# Mutating a nanobody against an Asp23/Gls24 family protein

The nanobody covered a strand and a neighbouring helix on its target, the Asp23/Gls24 family envelope stress response protein from Mycoplasmopsis synoviae. All structures and binding outcomes here were computed rather than measured.

Target sequence: MELTKIKQIFFEVISTIPGIVNINNINGGDKSARLLDRINVKKENEYLSFYVDIDILLGVNVSSLVQEVSQSLHFKFKSSKYKIKEISLFVSGVIYE

Starting nanobody: QVQLVESGGGLVQAGGSLRLSCAASGSVSNILLMGWYRQAPGKQRELVAAISNGNVKLYADSVKGRFTISRDNAKNTVYLQMNSLKPGDTAVYYCNLELRRRGLSYDYWGQGTQVTVSS

Structure prediction before any mutation:
Amino acid sequence: MELTKIKQIFFEVISTIPGIVNINNINGGDKSARLLDRINVKKENEYLSFYVDIDILLGVNVSSLVQEVSQSLHFKFKSSKYKIKEISLFVSGVIYE
Amino acid sequence: QVQLVESGGGLVQAGGSLRLSCAASGSVSNILLMGWYRQAPGKQRELVAAISNGNVKLYADSVKGRFTISRDNAKNTVYLQMNSLKPGDTAVYYCNLELRRRGLSYDYWGQGTQVTVSS
Repeated sequence: MELTKIKQIFFEVISTIPGIVNINNINGGDKSARLLDRINVKKENEYLSFYVDIDILLGVNVSSLVQEVSQSLHFKFKSSKYKIKEISLFVSGVIYE
Repeated sequence: QVQLVESGGGLVQAGGSLRLSCAASGSVSNILLMGWYRQAPGKQRELVAAISNGNVKLYADSVKGRFTISRDNAKNTVYLQMNSLKPGDTAVYYCNLELRRRGLSYDYWGQGTQVTVSS
């Protein structure tokens, strides 16, 4: 499975999580960056590490949010050769609405 | 009953490092999330970093690249490595633990440890 496909899967998972309202550029800067360039995936042999910068809705249950990210991402890769080493979420903003 | 014991706070020069630890004891099963919040005088308590039972790490943007959260599952202990400290990091740091019992989530808080970063 190519890195681009792994990135697509990660982006799809994050985009479906209740309480996540924006996916920011992990490297900062240009909001016009291509969608897959907003996230970072590190591949070390069969080990995957995922990094994303997000805005969340005020009052979201953080524990539920991180559990949903973990469960969904592990499900997507459970029949693959890959193992998830790390998932890191950076919160740049809290949206009050 | 759950007890959280924080350690590692103190006074440090800007650019320095501290390592906080928080050990959970008592009736601690099914831990969902452990982590750190901080509160500076006159400000609201804010999330700094958290780590889930699935090793999902969550960081405030203000500490991105400087702070690293980790845990020791055998000891029910969470660590916060704080590097490149700035005066703006001065706050009381509170350990937080969320666990699940009988399908409900419960939060526990430490008493807090002072971190002071001098310029």

Numbering runs sequentially along each chain, without an antibody scheme. The nanobody's CDR2 paired with the target strand at Ile87, Leu89 and Val91, beside helix residues Ser63, Val66, Gln67 and Ser70. Every mutation was in the nanobody, and each mutant was built from and compared with the best design so far.

## Val56Ser

Val56 nestled among the target's Val66, Ser70, Ile87 and Leu89. With serine there, predicted binding was far weaker. No reliable complex emerged, perhaps because serine left this mostly hydrophobic site underfilled.

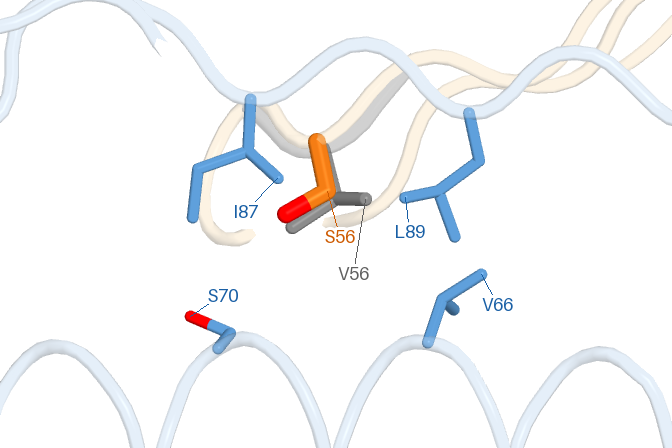
Val56Ser overlaid on the earlier pose near target Val66, Ser70, Ile87 and Leu89, with the old side chain gray, the new orange and target residues blue. Dashes in these pictures mark polar contacts in a single prediction; the text follows the consensus of the predictions, so the two can differ.

## Ser52Thr and Tyr59Asn

Ser52 grazed target Val66 and Gln67, while Tyr59 lay against Phe90 and made backbone hydrogen bonds to Leu89 and Val91. The mutant was predicted to bind far more weakly. Its placement was uncertain, and neither mutation could be singled out.

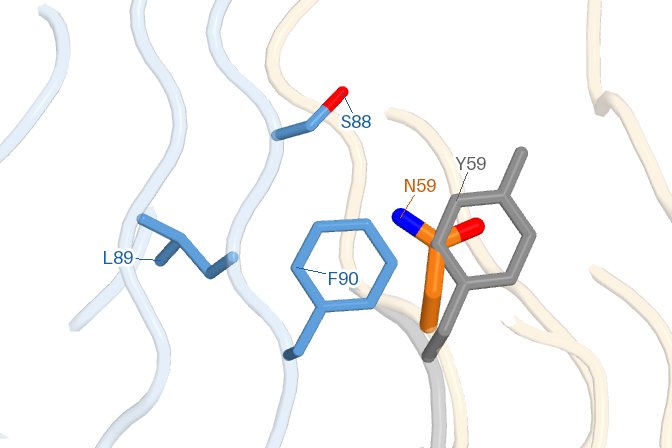
Tyr59Asn beside target Ser88, Leu89 and Phe90.

## Leu58Phe

Leu58 rested on target Leu89 and Val91. Phenylalanine made predicted binding much weaker. The nanobody found no dependable position, suggesting that a rigid ring fitted poorly between strand and helix.

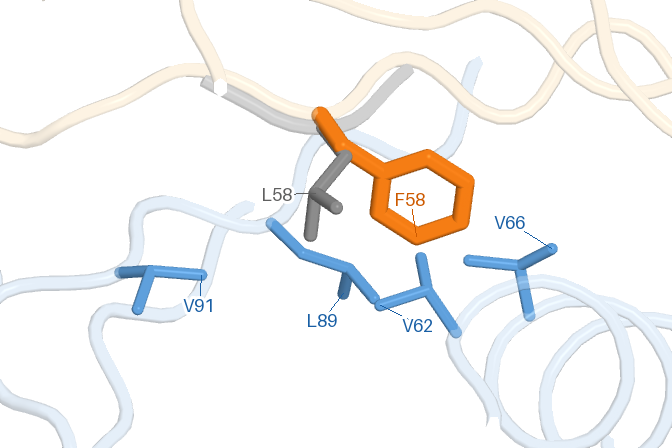
Leu58Phe overlaid on the earlier pose near target Val62, Val66, Leu89 and Val91.

## Gly54Tyr and Val56Gly

Gly54 only brushed target Ser70, whereas Val56 touched both helix and strand. This pair was predicted to bind far more weakly, with no trustworthy arrangement. Losing the valine side chain might have sufficed, though the tyrosine could have contributed.

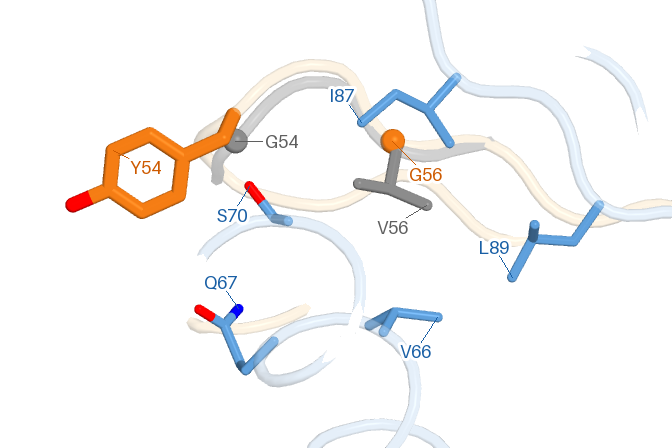
Gly54Tyr and Val56Gly overlaid on the earlier pose near target Val66, Ser70 and Ile87.

## Val56Trp

Tryptophan replaced the valine lodged by target Val66, Ile87 and Leu89. Predicted binding fell sharply. No convincing complex formed, so the site probably had a size limit.

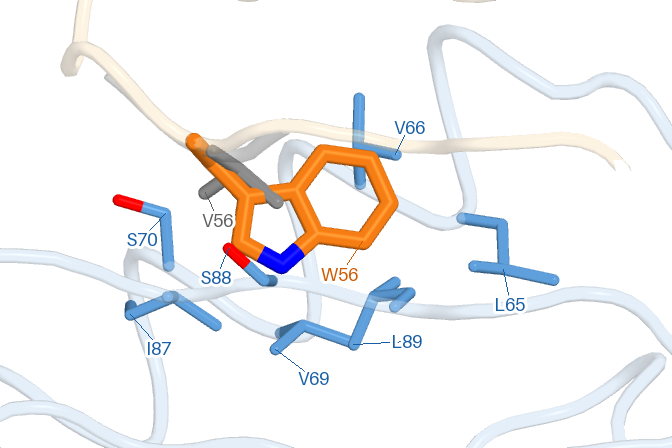
Val56Trp overlaid on the earlier pose near target Val66, Val69, Ser70 and Leu89.

## Leu58Ile

Leu58, touching target Leu89 and Val91, became its isomer. The mutant was predicted to bind more tightly and was carried forward. Isoleucine kept both contacts and reached Val62 and Val66 on the helix. Its beta-branched shape, which favors strands, may also have helped.

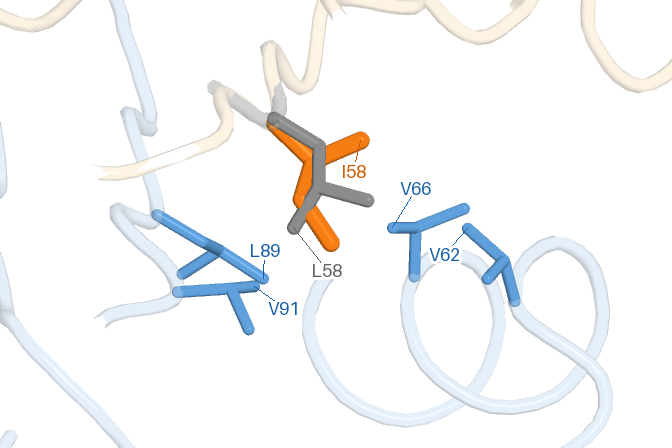
Leu58Ile among target Val62, Val66, Leu89 and Val91.

## Leu32Phe and Ile58Met

Leu32 in CDR1 skimmed target Ser63 and Gln67, and Ile58 bridged helix and strand. Together, these mutations weakened predicted binding. Phe32 pressed against Ser63, Val66 and Gln67, but Met58 retained only Val62 and Val91. Poorer filling at position 58 may have outweighed the gains.

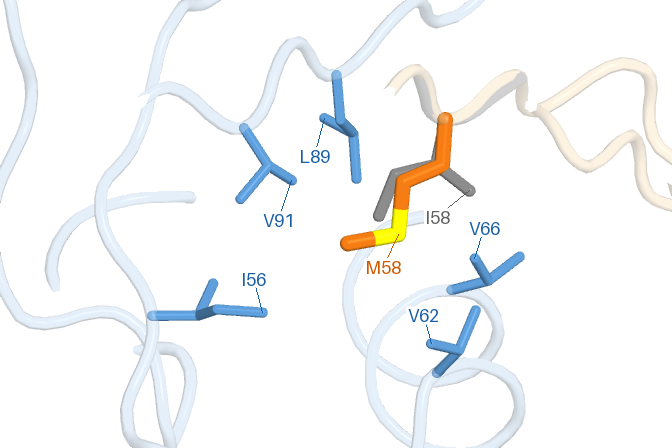
Ile58Met near target Val62, Val66, Leu89 and Val91.

## Ser52Asn and Asn55Val

Both old residues made only glancing contact, Ser52 with target Val66 and Gln67, and Asn55 with Ile87. Much tighter binding was predicted, making this the best design so far. Asn52 settled against Val66, while Val55 lay along Lys85, Glu86 and Ile87 and formed a backbone hydrogen bond to Ile87. Longer strand pairing was a plausible cause, though neither mutation was tested alone.

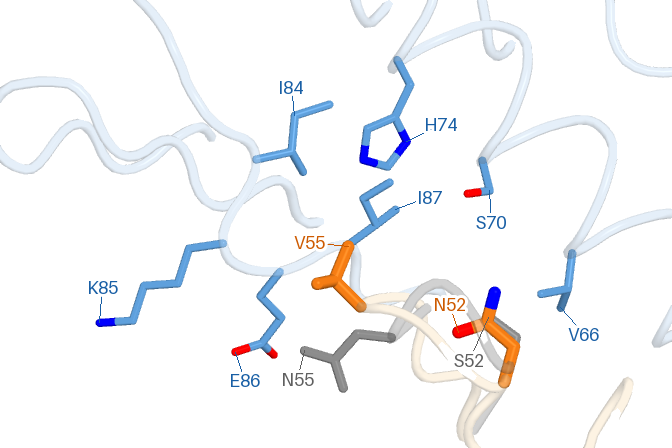
Ser52Asn and Asn55Val with target Val66, Lys85, Glu86 and Ile87.

## Val56Thr and Ile58Leu

Val56 contacted target Val66, Ser70, Ile87 and Leu89, and Ile58 met Val62, Leu89 and Val91. Predicted binding was essentially unchanged, and the pair was not kept. Thr56 hydrogen-bonded to Ser70 but lost Leu89, while Leu58 traded Val62 for Val66. Gains and losses may have cancelled.

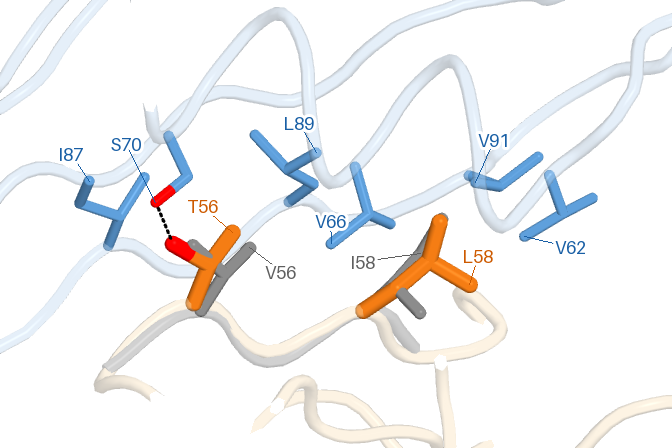
Val56Thr and Ile58Leu near target Val62, Val66, Ser70 and Leu89.

## Lys57Trp

Lys57 leaned on target Glu86 and made backbone hydrogen bonds to Ile87 and Leu89. The tryptophan mutant was predicted to bind more weakly. Those contacts survived, but neighbouring Val56 lost Ser70 and Leu89. The ring's bulk, or the missing positive charge near Glu86, could have been responsible.

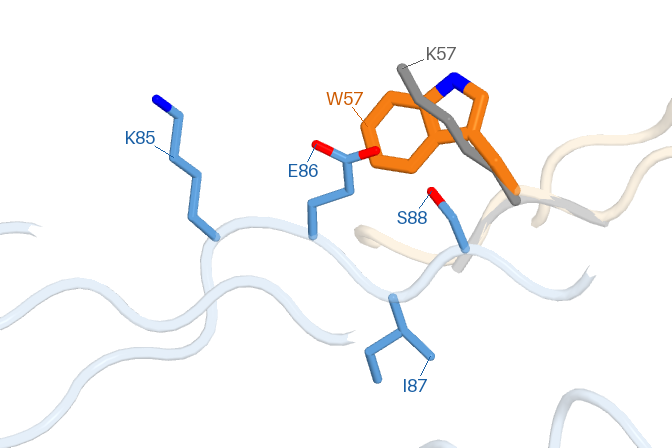
Lys57Trp beside target Lys85, Glu86, Ile87 and Ser88.

## Val56Thr and Asp107Asn

Val56 occupied its site beside target Ser70, while Asp107 in CDR3 had no steady target contact. This mutant was predicted to bind more tightly, and both mutations were retained. Threonine, shaped like valine, stayed against Val66 and Ile87 and added a hydrogen bond to Ser70. That bond offered a likely explanation, but Asn107, although it also lacked steady contact, could not be ruled out.

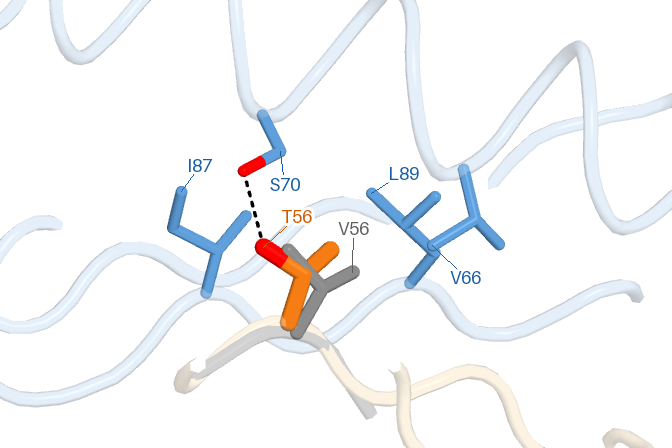
Val56Thr among target Val66, Ser70, Ile87 and Leu89.

## Asn52Met and Lys57Met

Asn52 touched target Val66, and Lys57 lay against Glu86. With two methionines, predicted binding weakened. Met52 added Gln67 and Met57 kept the backbone bonds, but Val55 lost contacts and the salt bridge from nanobody Lys64 to target Asp53 disappeared. Either mutation might have unsettled the fit.

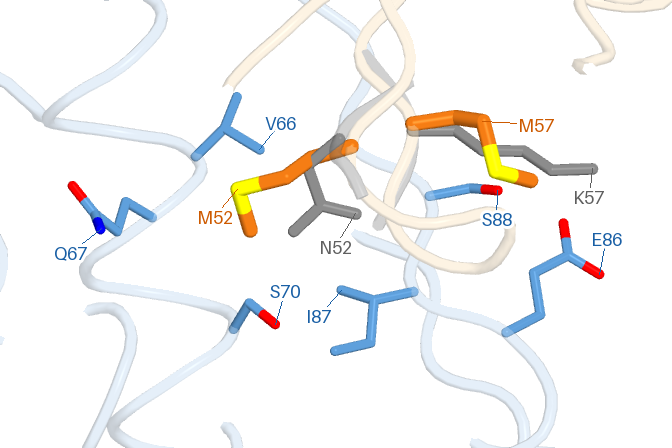
Asn52Met and Lys57Met with target Val66, Gln67, Glu86 and Ile87.

## Lys57Arg and Tyr59Asp

Lys57 and Tyr59 paired with the target strand, their side chains meeting Glu86 and Phe90 respectively. Far weaker binding was predicted. The backbone bonds held, but Arg57 lost Glu86, the nanobody shifted, and its Asp61 and Lys64 each lost a hydrogen bond. A carboxylate against hydrophobic Phe90 may have been costly, although arginine's share was unknown.

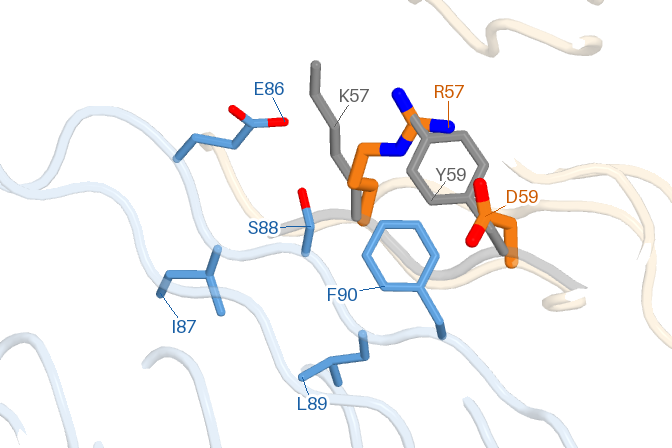
Lys57Arg and Tyr59Asp along target Glu86 to Phe90.

## Leu33Tyr and Tyr59Asp

Leu33 sat against target Ser63 and Val66, and Tyr59 against Phe90. The mutant was predicted to bind much more weakly and could not be placed reliably. Aspartate was again a suspect, as was crowding of the helix by Tyr33.

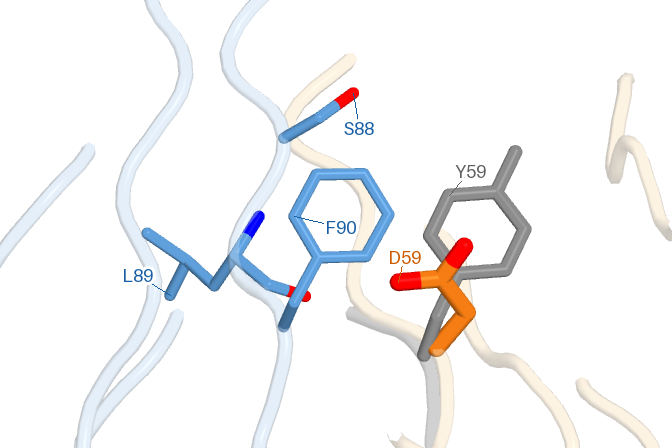
Tyr59Asp overlaid on the earlier pose near target Ser88, Leu89 and Phe90.

## Asn52Lys and Thr56Ser

Asn52 met target Val66, while Thr56 contacted Val66 and Ile87 and hydrogen-bonded to Ser70. Predicted binding dropped steeply. Lys52 gained a hydrogen bond to Gln67, and Ser56 kept the Ser70 bond but lost its packing. Together with Val56Ser, this suggested that a hydroxyl needed threonine's methyl group alongside it, though lysine may also have hurt.

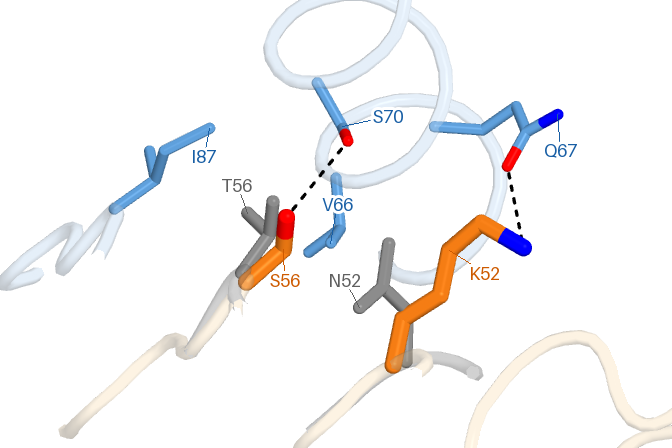
Asn52Lys and Thr56Ser near target Val66, Gln67, Ser70 and Ile87.

## Ile58Ala

Ile58 filled the space among target Val62, Val66, Leu89 and Val91. The alanine mutant was predicted to bind more weakly. Its methyl group scarcely reached that patch, probably leaving a gap that a new contact from nanobody Leu47 to Val62 could not offset.

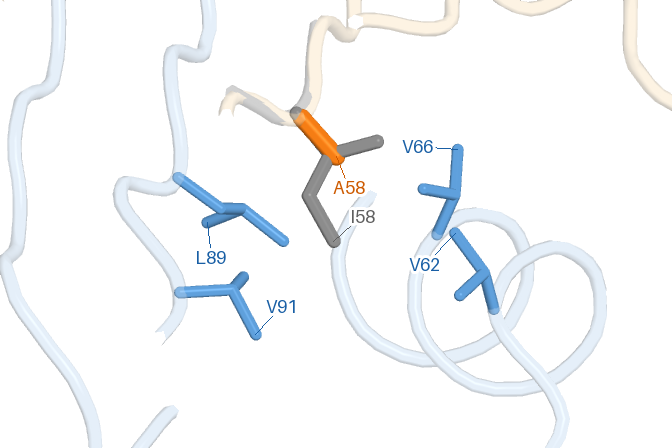
Ile58Ala among target Val62, Val66, Leu89 and Val91.

## Tyr59Ala

Tyr59 lay on target Phe90, with backbone bonds to Leu89 and Val91. Alanine left predicted binding about the same and was not adopted. It preserved all of those contacts, implying that the aromatic ring was dispensable.

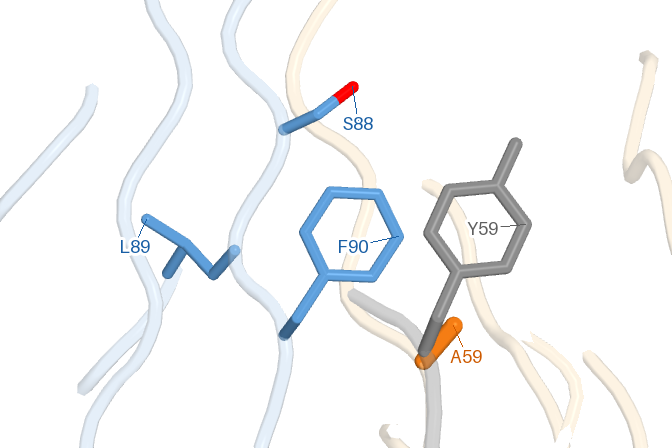
Tyr59Ala beside target Ser88, Leu89 and Phe90.

## Asn52Phe and Tyr59Asn

Asn52 adjoined target Val66, and Tyr59 adjoined Phe90. This pair was predicted to bind far more weakly. Phe52 spread over Val66, Gln67 and Ser70, and Asn59 kept the strand bonds, so the contacts did not explain the drop. Because alanine was tolerated at 59, asparagine's polarity or low strand preference was a likelier problem than ring loss, but Phe52 remained a possible cause.

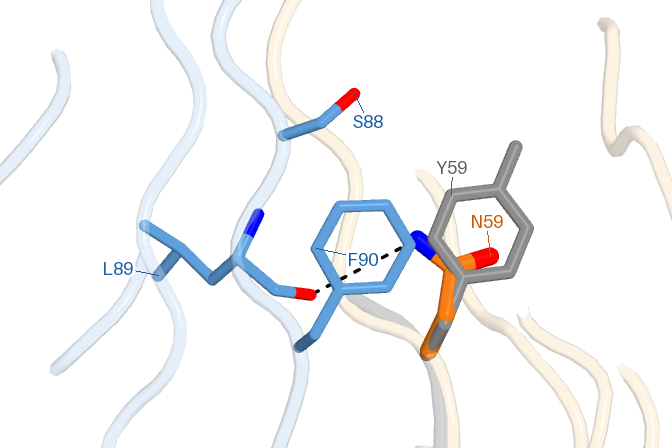
Tyr59Asn next to target Ser88, Leu89 and Phe90.

## What this target wants from a binder

The best design overall carried Ser52Asn, Asn55Val, Val56Thr, Leu58Ile and Asp107Asn. It was predicted to bind far more tightly than the starting nanobody, with a confidently modelled interface.

Final nanobody: QVQLVESGGGLVQAGGSLRLSCAASGSVSNILLMGWYRQAPGKQRELVAAINNGVTKIYADSVKGRFTISRDNAKNTVYLQMNSLKPGDTAVYYCNLELRRRGLSYNYWGQGTQVTVSS

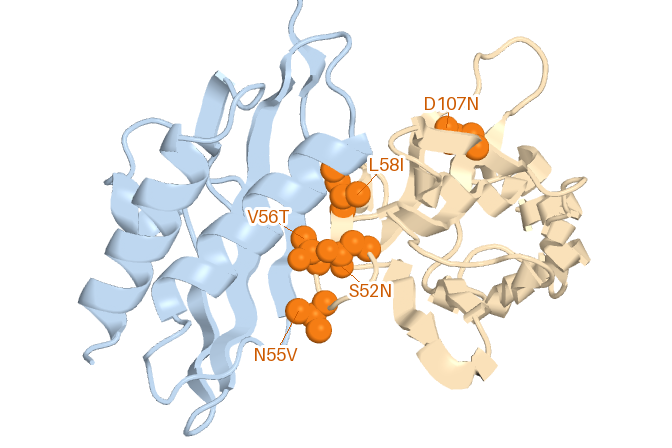
The final complex, with the target pale blue, the nanobody pale orange and mutated side chains as orange spheres.

The predictions favored a CDR2 strand pairing with target Ile87, Leu89 and Val91 through nanobody positions 55, 57 and 59. Between those, they favored threonine or valine at 56, where threonine could hydrogen-bond to target Ser70, and isoleucine at 58 to join helix and strand. Asn52 and Val55 were favored as a pair, and lysine was the best residue tried at 57, beside target Glu86. Position 59 accepted tyrosine or alanine. Outside CDR2, nanobody Leu33 and Glu98 held the helix, Asp61 bonded to target Val91 and Ser92, and Lys64 formed a salt bridge with target Asp53.

The predictions disfavored aromatic rings at 56, 57 and 58, and undersized side chains at 56 and 58. Aspartate or asparagine at 59 and larger residues at 52 also look worth avoiding, although they were only tried alongside other mutations.